# Antibody substitutions against a YruB-family glutaredoxin-like protein

Target, a YruB-family glutaredoxin-like protein: MTESSVQNQASEISTVKVYSTPVCPYCQMAKDFLKKNNIAYQEIDVSKNEQSFQEMVQRSGQMGVPVLDVKGTIVVGFNRRAIAQLLDIQLDL

Starting antibody Fv, each chain numbered sequentially: VH: EVQLVESGGGLVQPGGSLRLSCAASGYTFSDYAIHWVRQAPGKGLEWIGGINPRFNITIFSPKFKGRFTISADTSKNTAYLQMNSLRAEDTAVYYCARPLFGSPFDYWGQGTLVTVSS VL: DIQMTQSPSSLSASVGDRVTITCRASSSDIVFPVHWYQQKPGKAPKLLIYSDSYLQSGVPSRFSGSRSGTDFTLTISSLQPEDFATYYCQQSYRLSTFGQGTKVEIK

In silico complex, binder last:
């Protein structure tokens, strides 16, 4: 699989990125919320790759996870209401 | 049990330097950032900066960049705050804190007092 | 930099009163969480509310948090004597900043 082929698949999958680590419960909650609402996302494990961690820090100005890129808007932490508003998801109250 | 213990505070003259330590235990040190926050007597909380010890990447408040540096030694589970060119207004209790994954600080040390006085 | 302006700077209230503390962020076009801390004299801060409205484990249910746009609110529904403390809001989206604090005094 070429890098070009991988990039095309990533761009077709989602307008949402989730920066996460394996040990992060709130990252799992964020991913579960997106899955329940049929939102495709790219998961980026920042514990494995310094470049990905640096990207997250540059984009969010902080070092914690999760960080979501929702259609170009950075959401720090799992803010269910904010994510739903940005994605036009109706929340059950 | 997660614990953070600051040490290295004390009396220092203006223009001097001091290194604070934050010894961490009860968790995998490289999995979490360590931040430094200070509080001048009778004043509010002021964020200084933080470090990711896995990648040795730091972020700083612009106020402290250049005078203060942050480092970590993963073999000792310890983060450090090096303070240079100290001024009277740097007198404060210095805390280290560990962020909960989404960035709130859920664990804090007890603080160590730095007094900058002639 | 995102500035967090906290109000009031101090207040006095009686046991049982509803207390409201507000933080206002300087930016409206970025989505970020706000966290709330309680600090008693001589002690380190203690996390109360994270991500605007989630209660930290062990924190009494009389504490709640909410947001409306760039206004963030901490509410104590029925003030107790142990709630005498200073309260801080925090954003950590970009170059973490704390509000100036609100000292709550029991009348």
């Amino acid at each position: 699989m070429t890098e070009s082929s991988v990039q095309n698949q990533a761009s077709e999958i989602s307008t949402v990125k989730v920066y996460s680590t394996p040990v992060c419960p709130y990252c799992q909650m964020a991913k579960d919320f997106l899955k329940k609402n049929n939102i495709a996302y790219q998961e980026i494990d920042v514990s494995k790759n310094e470049q990905s961690f640096q990207e997250m820090v540059q984009r969010s100005g902080q070092m914690g996870v999760p960080v979501l890129d929702v259609k170009g808007t950075i959401v720090v932490g799992f803010n269910r209401r904010a994510i739903a508003q940005l994605l036009d998801i109706q929340l059950d109250l | 049990e997660v614990q953070l213990v600051e040490s290295g505070g004390g009396l220092v003259q203006p223009g001097g330097s001091l290194r604070l330590s934050c010894a961490a235990s009860g968790y995998t040190f490289s999995d979490y950032a360590i931040h430094w926050v200070r509080q001048a007597p009778g004043k509010g909380l002021e964020w200084i900066g933080g470090i990711n010890p896995r990648f040795n990447i730091t972020i700083f408040s612009p106020k402290f960049k250049g005078r203060f540096t942050i480092s970590a030694d993963t073999s000792k589970n310890t983060a450090y705050l090096q303070m240079n060119s100290l001024r009277a207004e740097d007198t404060a209790v210095y805390y280290c804190a560990r962020p909960l994954f989404g960035s709130p600080f859920d664990y804090w040390g007890q603080g160590t007092l730095v007094t900058v006085s002639s | 930099d995102i500035q967090m302006t906290q109000s009031p700077s101090s207040l006095s209230a009686s046991v049982g009163d509803r207390v409201t503390i507000t933080c206002r962020a300087s930016s409206s076009d970025i989505v970020f969480p706000v966290h709330w801390y309680q600090q008693k004299p001589g002690k380190a801060p203690k996390l109360l509310i994270y991500s605007d409205s989630y209660l930290q484990s062990g924190v009494p249910s009389r504490f709640s948090g909410s947001r409306s746009g760039t206004d963030f609110t901490l509410t104590i529904s029925s003030l107790q004597p142990e709630d005498f403390a200073t309260y801080y809001c925090q954003q950590s989206y970009r170059l973490s900043t704390f509000g100036q604090g609100t000292k709550v005094e029991i009348k």

All structures and binding outcomes here are computed predictions, not laboratory measurements.

## Light-chain Asp29→Leu

What does removing a charge from CDR-L1 do?

Result: The predicted effect is neutral, and the starting design remains the parent. Neither side chain keeps contact with the target. Light-chain Arg94 gains a backbone hydrogen bond with target Ser60, without evident benefit.

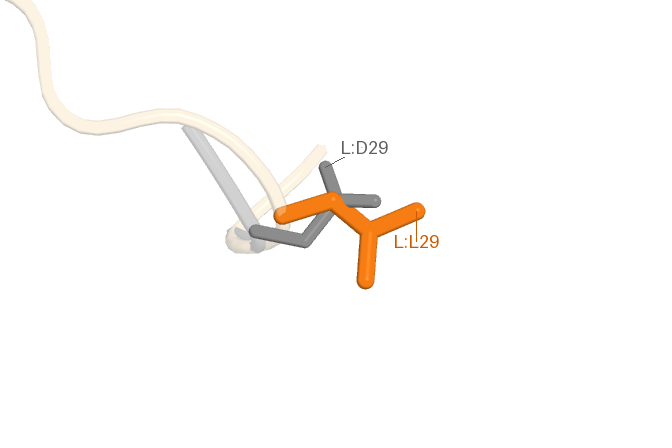
Light-chain Asp29→Leu, old side chain gray and new orange, with no target residue (otherwise blue) near enough to draw. These views use one predicted model apiece and draw its polar contacts as dashes; the description keeps to bonds found in a majority of the models.

## Heavy-chain Ile51→Leu

Does side-chain branching matter at this CDR-H2 position?

Result: The mutant is expected neither to help nor to hurt, so the parent stays. Both residues only graze target Met63. Light-chain Arg94 gains contact with target Gly61, while heavy-chain Gly102 loses its backbone hydrogen bond with target Val65.

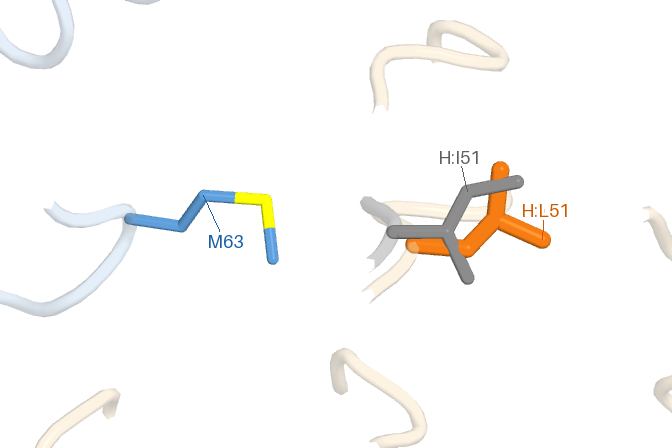
Heavy-chain Ile51→Leu beside target Met63.

## Heavy-chain Phe55→Lys + light-chain Arg94→Val

What if CDR-H2 gains a positive charge and CDR-L3 loses one?

Result: The pair is predicted to impair binding severely and is dropped. In the parent, heavy-chain Phe55 rests against target Asn49, Glu50 and Phe53, whereas light-chain Arg94 only brushes target Ser60 and Gly61. Losing the ring may therefore matter more, but the mutant cannot be placed reliably on the target.

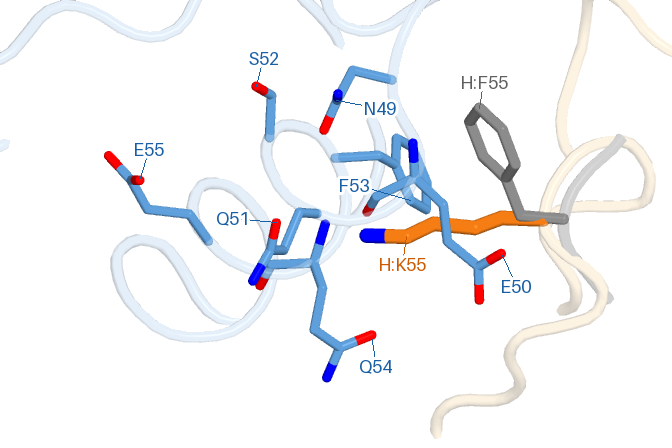
Heavy-chain Phe55→Lys, overlaid on the parent's pose, near target Asn49, Glu50 and Phe53.

## Heavy-chain Gly102→Asn

How does a polar side chain fare here in CDR-H3?

Result: Predicted binding is about the same, and the parent stays. Glycine makes a backbone hydrogen bond with target Val65. Asparagine hydrogen-bonds to target Gln62 and the backbone of Gly64, Val65 and Pro66, and also reaches Val76 and Gly77. The cost of stripping water from its amide may cancel these gains.

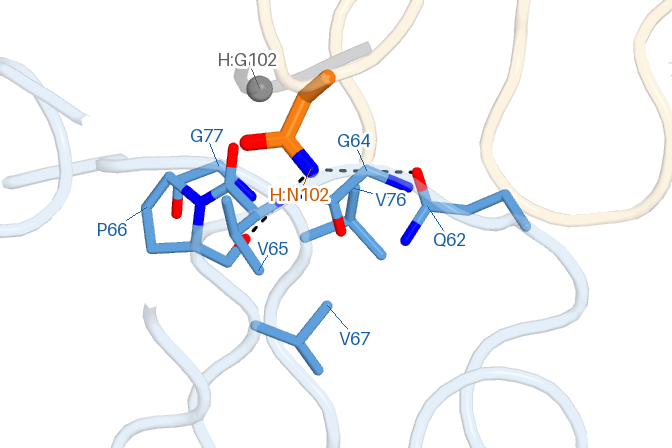
Heavy-chain Gly102→Asn among target Gln62, Gly64, Val65 and Pro66.

## Heavy-chain Pro99→Leu + light-chain Phe32→Leu

What comes of placing leucines in CDR-H3 and CDR-L1?

Result: The predicted effect is positive, and this mutant becomes the parent. Heavy-chain Leu99 lies against target Met63 and Gly64, where proline made no lasting contact. Neither residue at light-chain position 32 steadily touches the target. Added hydrophobic packing is a plausible cause, though neither substitution is tested alone.

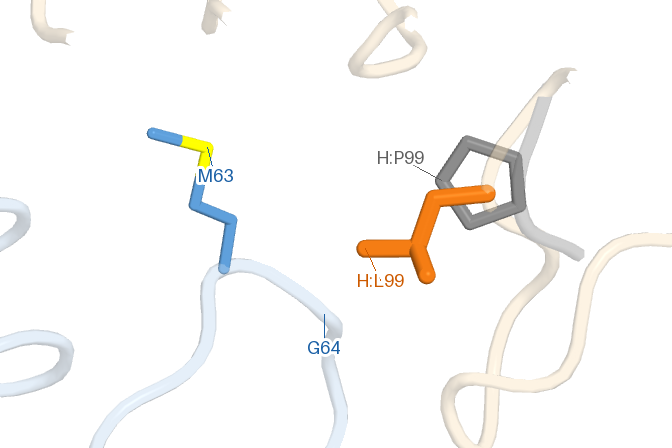
Heavy-chain Pro99→Leu beside target Met63 and Gly64.

## Heavy-chain Ile51→Trp

What happens with a much larger residue here?

Result: This mutant is expected to hurt greatly and is discarded. Tryptophan, like isoleucine, hardly meets target Met63, but heavy-chain Ala33 loses its contact with that methionine and heavy-chain Ser103 its hydrogen bond to target Gln62. Since leucine is tolerated, the extra bulk probably displaces neighbouring residues.

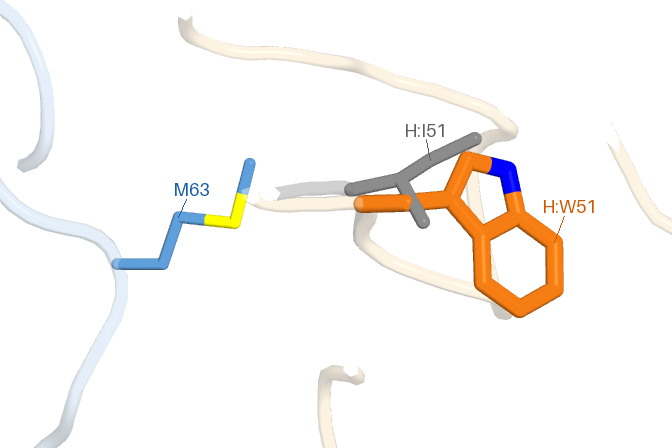
Heavy-chain Ile51→Trp near target Met63.

## Heavy-chain Phe55→Arg + Ile59→His

How do two more polar residues affect CDR-H2?

Result: The predicted effect is strongly negative, so the parent stays. Heavy-chain Phe55 covers target Ser47, Asn49, Glu50 and Phe53 in the parent, and heavy-chain Ile59 meets target Met63. Polar replacements may suit these partly hydrophobic surfaces poorly, but there is no dependable model of the mutant complex.

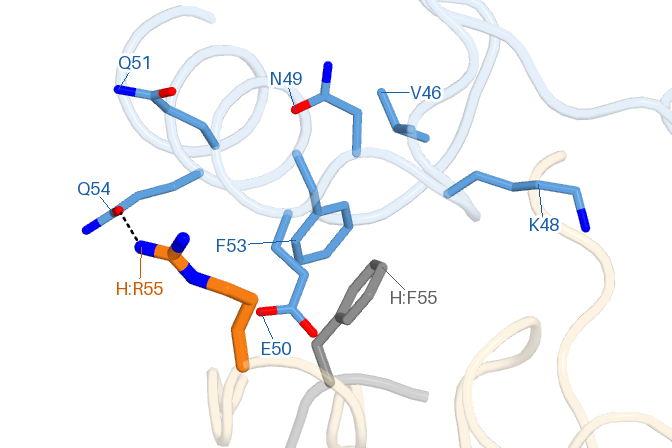
Heavy-chain Phe55→Arg with target Asn49, Glu50 and Phe53.

## Heavy-chain Phe55→Leu + Leu99→Trp

What if CDR-H2 loses an aromatic residue and CDR-H3 gains one?

Result: Together they are predicted to impair binding sharply, and neither is kept. Of phenylalanine's partners, heavy-chain Leu55 retains only target Phe53. Heavy-chain Trp99 gives up leucine's packing on target Met63 and merely skims Gln62 and Gly64. Either loss could contribute.

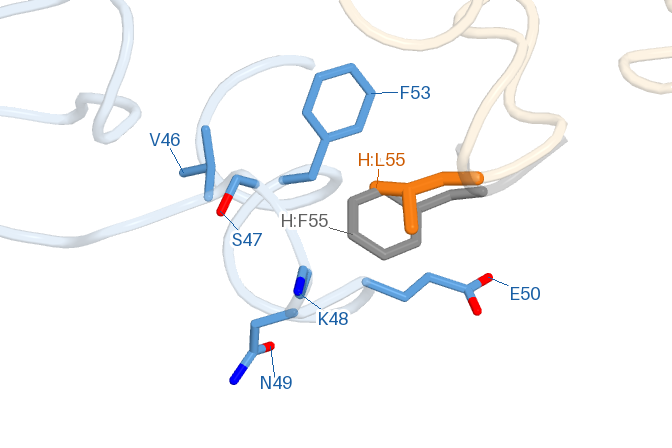
Heavy-chain Phe55→Leu with target Ser47, Asn49, Glu50 and Phe53.

## Heavy-chain Phe101→Met

How does a flexible chain compare with this CDR-H3 ring?

Result: Methionine is expected to hurt, and phenylalanine stays. Both touch target Cys24, Pro25, Tyr26 and Val65, but methionine trades Val23 for Pro66. Light-chain Leu95 also loses its backbone hydrogen bond with target Gly61. A flat ring of phenylalanine's size may fit this surface better.

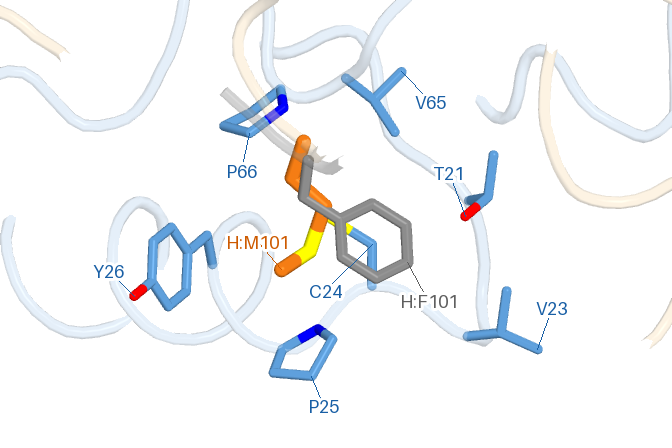
Heavy-chain Phe101→Met against target Val23, Cys24, Pro25 and Tyr26.

## Heavy-chain Phe55→Val + light-chain Arg94→Val

What does valine do at both positions?

Result: A large negative effect is predicted, and the pair is dropped. The mutant's placement is too uncertain to read contacts from. Valine is probably too short to cover target Ser47, Asn49, Glu50 and Phe53 as heavy-chain Phe55 does, though losing the marginally engaged light-chain Arg94 may also matter.

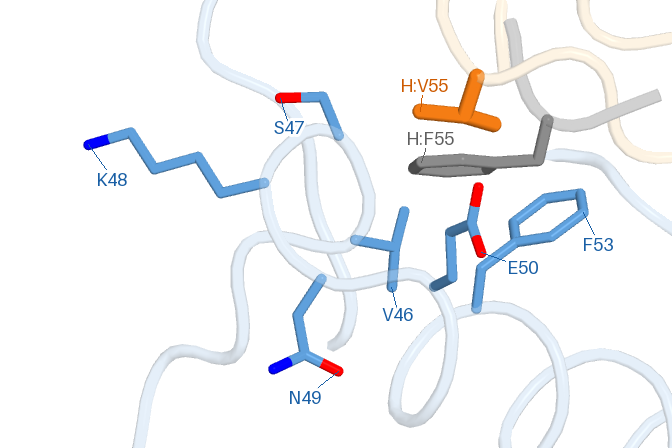
Heavy-chain Phe55→Val near target Ser47, Asn49, Glu50 and Phe53.

## Heavy-chain Gly102→Met

What about a hydrophobic side chain in place of this glycine?

Result: Methionine is predicted to improve binding and is carried forward. It preserves glycine's backbone hydrogen bond with target Val65 and adds packing against Tyr26, Pro66, Gly77 and Phe78. Asparagine makes no difference in an earlier parent, which suggests that this largely nonpolar patch rewards hydrophobic burial more than simple filling.

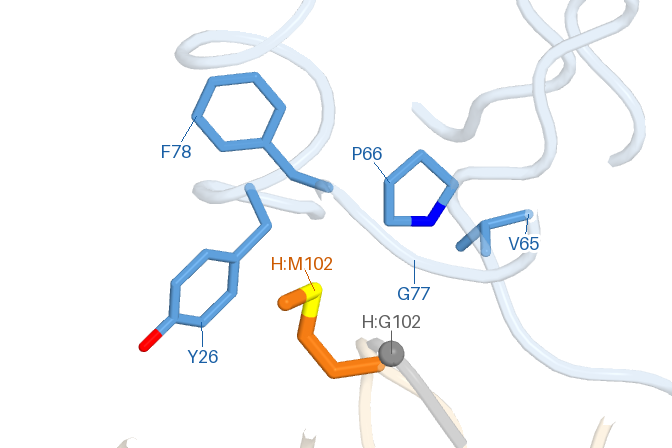
Heavy-chain Gly102→Met among target Tyr26, Val65, Pro66, Gly77 and Phe78.

## Heavy-chain Ile57→Phe + Leu100→Gly

What follows from enlarging a CDR-H2 side chain and removing one from CDR-H3?

Result: The combination is expected to help and becomes the parent. Heavy-chain Phe57 keeps isoleucine's contacts with target Phe53 and Gln54 and exchanges Glu50 for hydrophobic Val57. Heavy-chain position 100 has no stable contact in either design.

Elsewhere, light-chain Val31 gains backbone hydrogen bonds with Ile74 and Val76 on a target strand, while light-chain Tyr93 leaves both. The ring's packing, glycine's flexibility or both could be responsible.

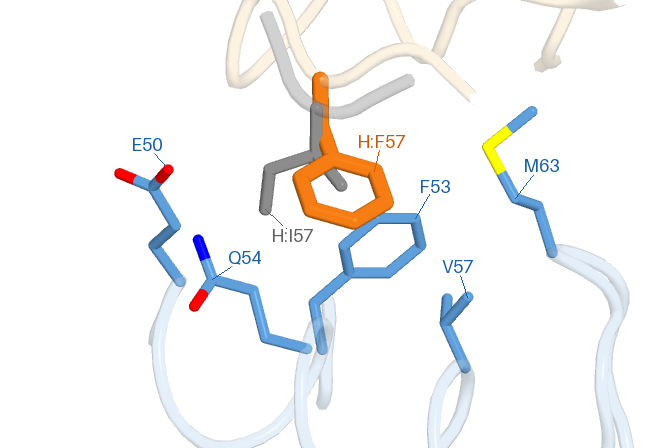
Heavy-chain Ile57→Phe beside target Glu50, Phe53, Gln54 and Val57.

## Light-chain Ile30→Leu + Tyr50→Phe

Do conservative substitutions in CDR-L1 and the framework matter?

Result: Little change is predicted, and the parent stays. Light-chain Leu30 touches target Ser60 and Ile74 as isoleucine does. Light-chain Phe50 still leans on target Tyr26 but lacks the hydroxyl that hydrogen-bonds to it, suggesting that this bond adds little.

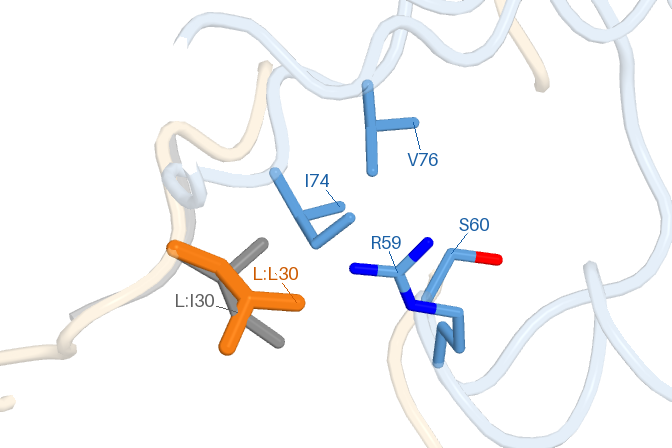
Light-chain Ile30→Leu near target Ser60 and Ile74.

## Heavy-chain Ile51→Ala

What does shrinking this side chain do?

Result: The expected effect is neutral, and isoleucine stays. Both residues make only glancing contact with target Met63, so this side chain seems to contribute little directly.

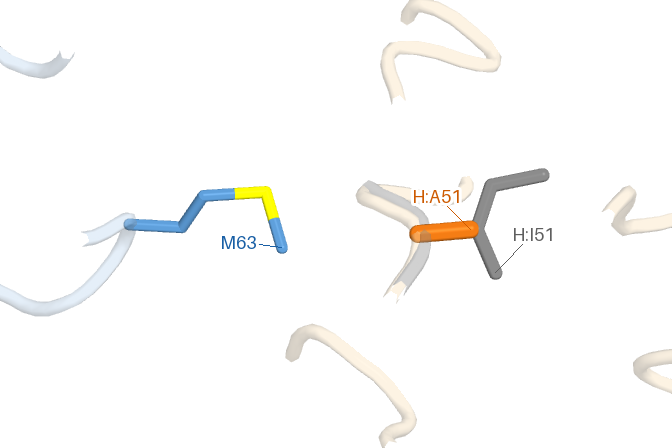
Heavy-chain Ile51→Ala beside target Met63.

## Heavy-chain Phe101→Trp + light-chain Pro33→Leu

How do larger residues fare at these two contact positions?

Result: The pair is predicted to impair binding and is not kept. Heavy-chain Trp101 retains target Val23, Cys24 and Pro25 but trades Val65 for Tyr26. Light-chain Leu33 extends proline's contact with target Val76 to Gly77 and Asn79. However, light-chain Val31 loses its backbone hydrogen bonds with target Ile74 and Val76, which may outweigh the added packing.

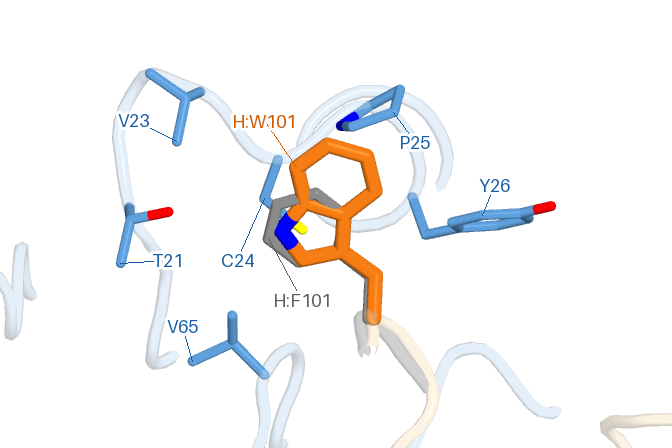
Heavy-chain Phe101→Trp with target Val23, Cys24, Pro25, Tyr26 and Val65.

## Which design comes out best?

The best design carries heavy-chain Ile57→Phe + Pro99→Leu + Leu100→Gly + Gly102→Met and light-chain Phe32→Leu. It is predicted to bind far better than the start, and its interface is modelled with confidence.

Final sequence: VH: EVQLVESGGGLVQPGGSLRLSCAASGYTFSDYAIHWVRQAPGKGLEWIGGINPRFNFTIFSPKFKGRFTISADTSKNTAYLQMNSLRAEDTAVYYCARLGFMSPFDYWGQGTLVTVSS VL: DIQMTQSPSSLSASVGDRVTITCRASSSDIVLPVHWYQQKPGKAPKLLIYSDSYLQSGVPSRFSGSRSGTDFTLTISSLQPEDFATYYCQQSYRLSTFGQGTKVEIK

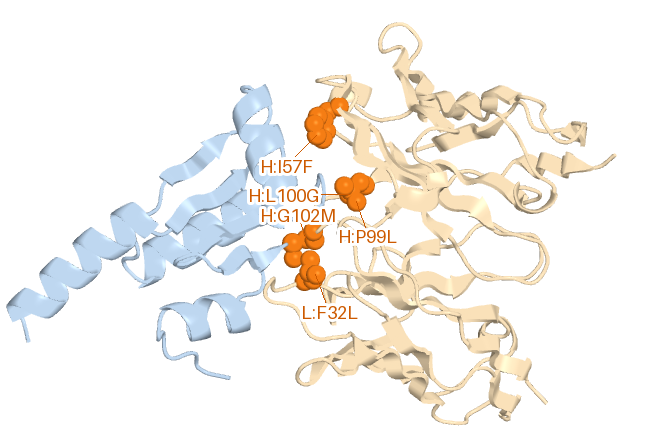
The final complex, target pale blue and binder pale orange, with substituted side chains as orange spheres.

## What does this target want from a binder?

The predictions favor hydrophobic side chains of suitable shape, supported by backbone hydrogen bonds. The clearest cases are heavy-chain Phe101, against target Val23, Cys24, Pro25 and Val65, and heavy-chain Met102, which reaches target Tyr26, Pro66 and Phe78 while bonding to the Val65 backbone.

Paired substitutions give less direct support for aromatic rings at heavy-chain positions 55 and 57 around target Phe53, and for heavy-chain Leu99 against target Met63. They also point to keeping the light-chain Val31 backbone paired with target Ile74 and Val76.

The predictions argue against tryptophan at heavy-chain position 51 and against replacing heavy-chain Phe55 or Phe101, although Phe55 is never changed alone. Extra hydrogen bonds from a polar residue at heavy-chain position 102 bring no predicted gain.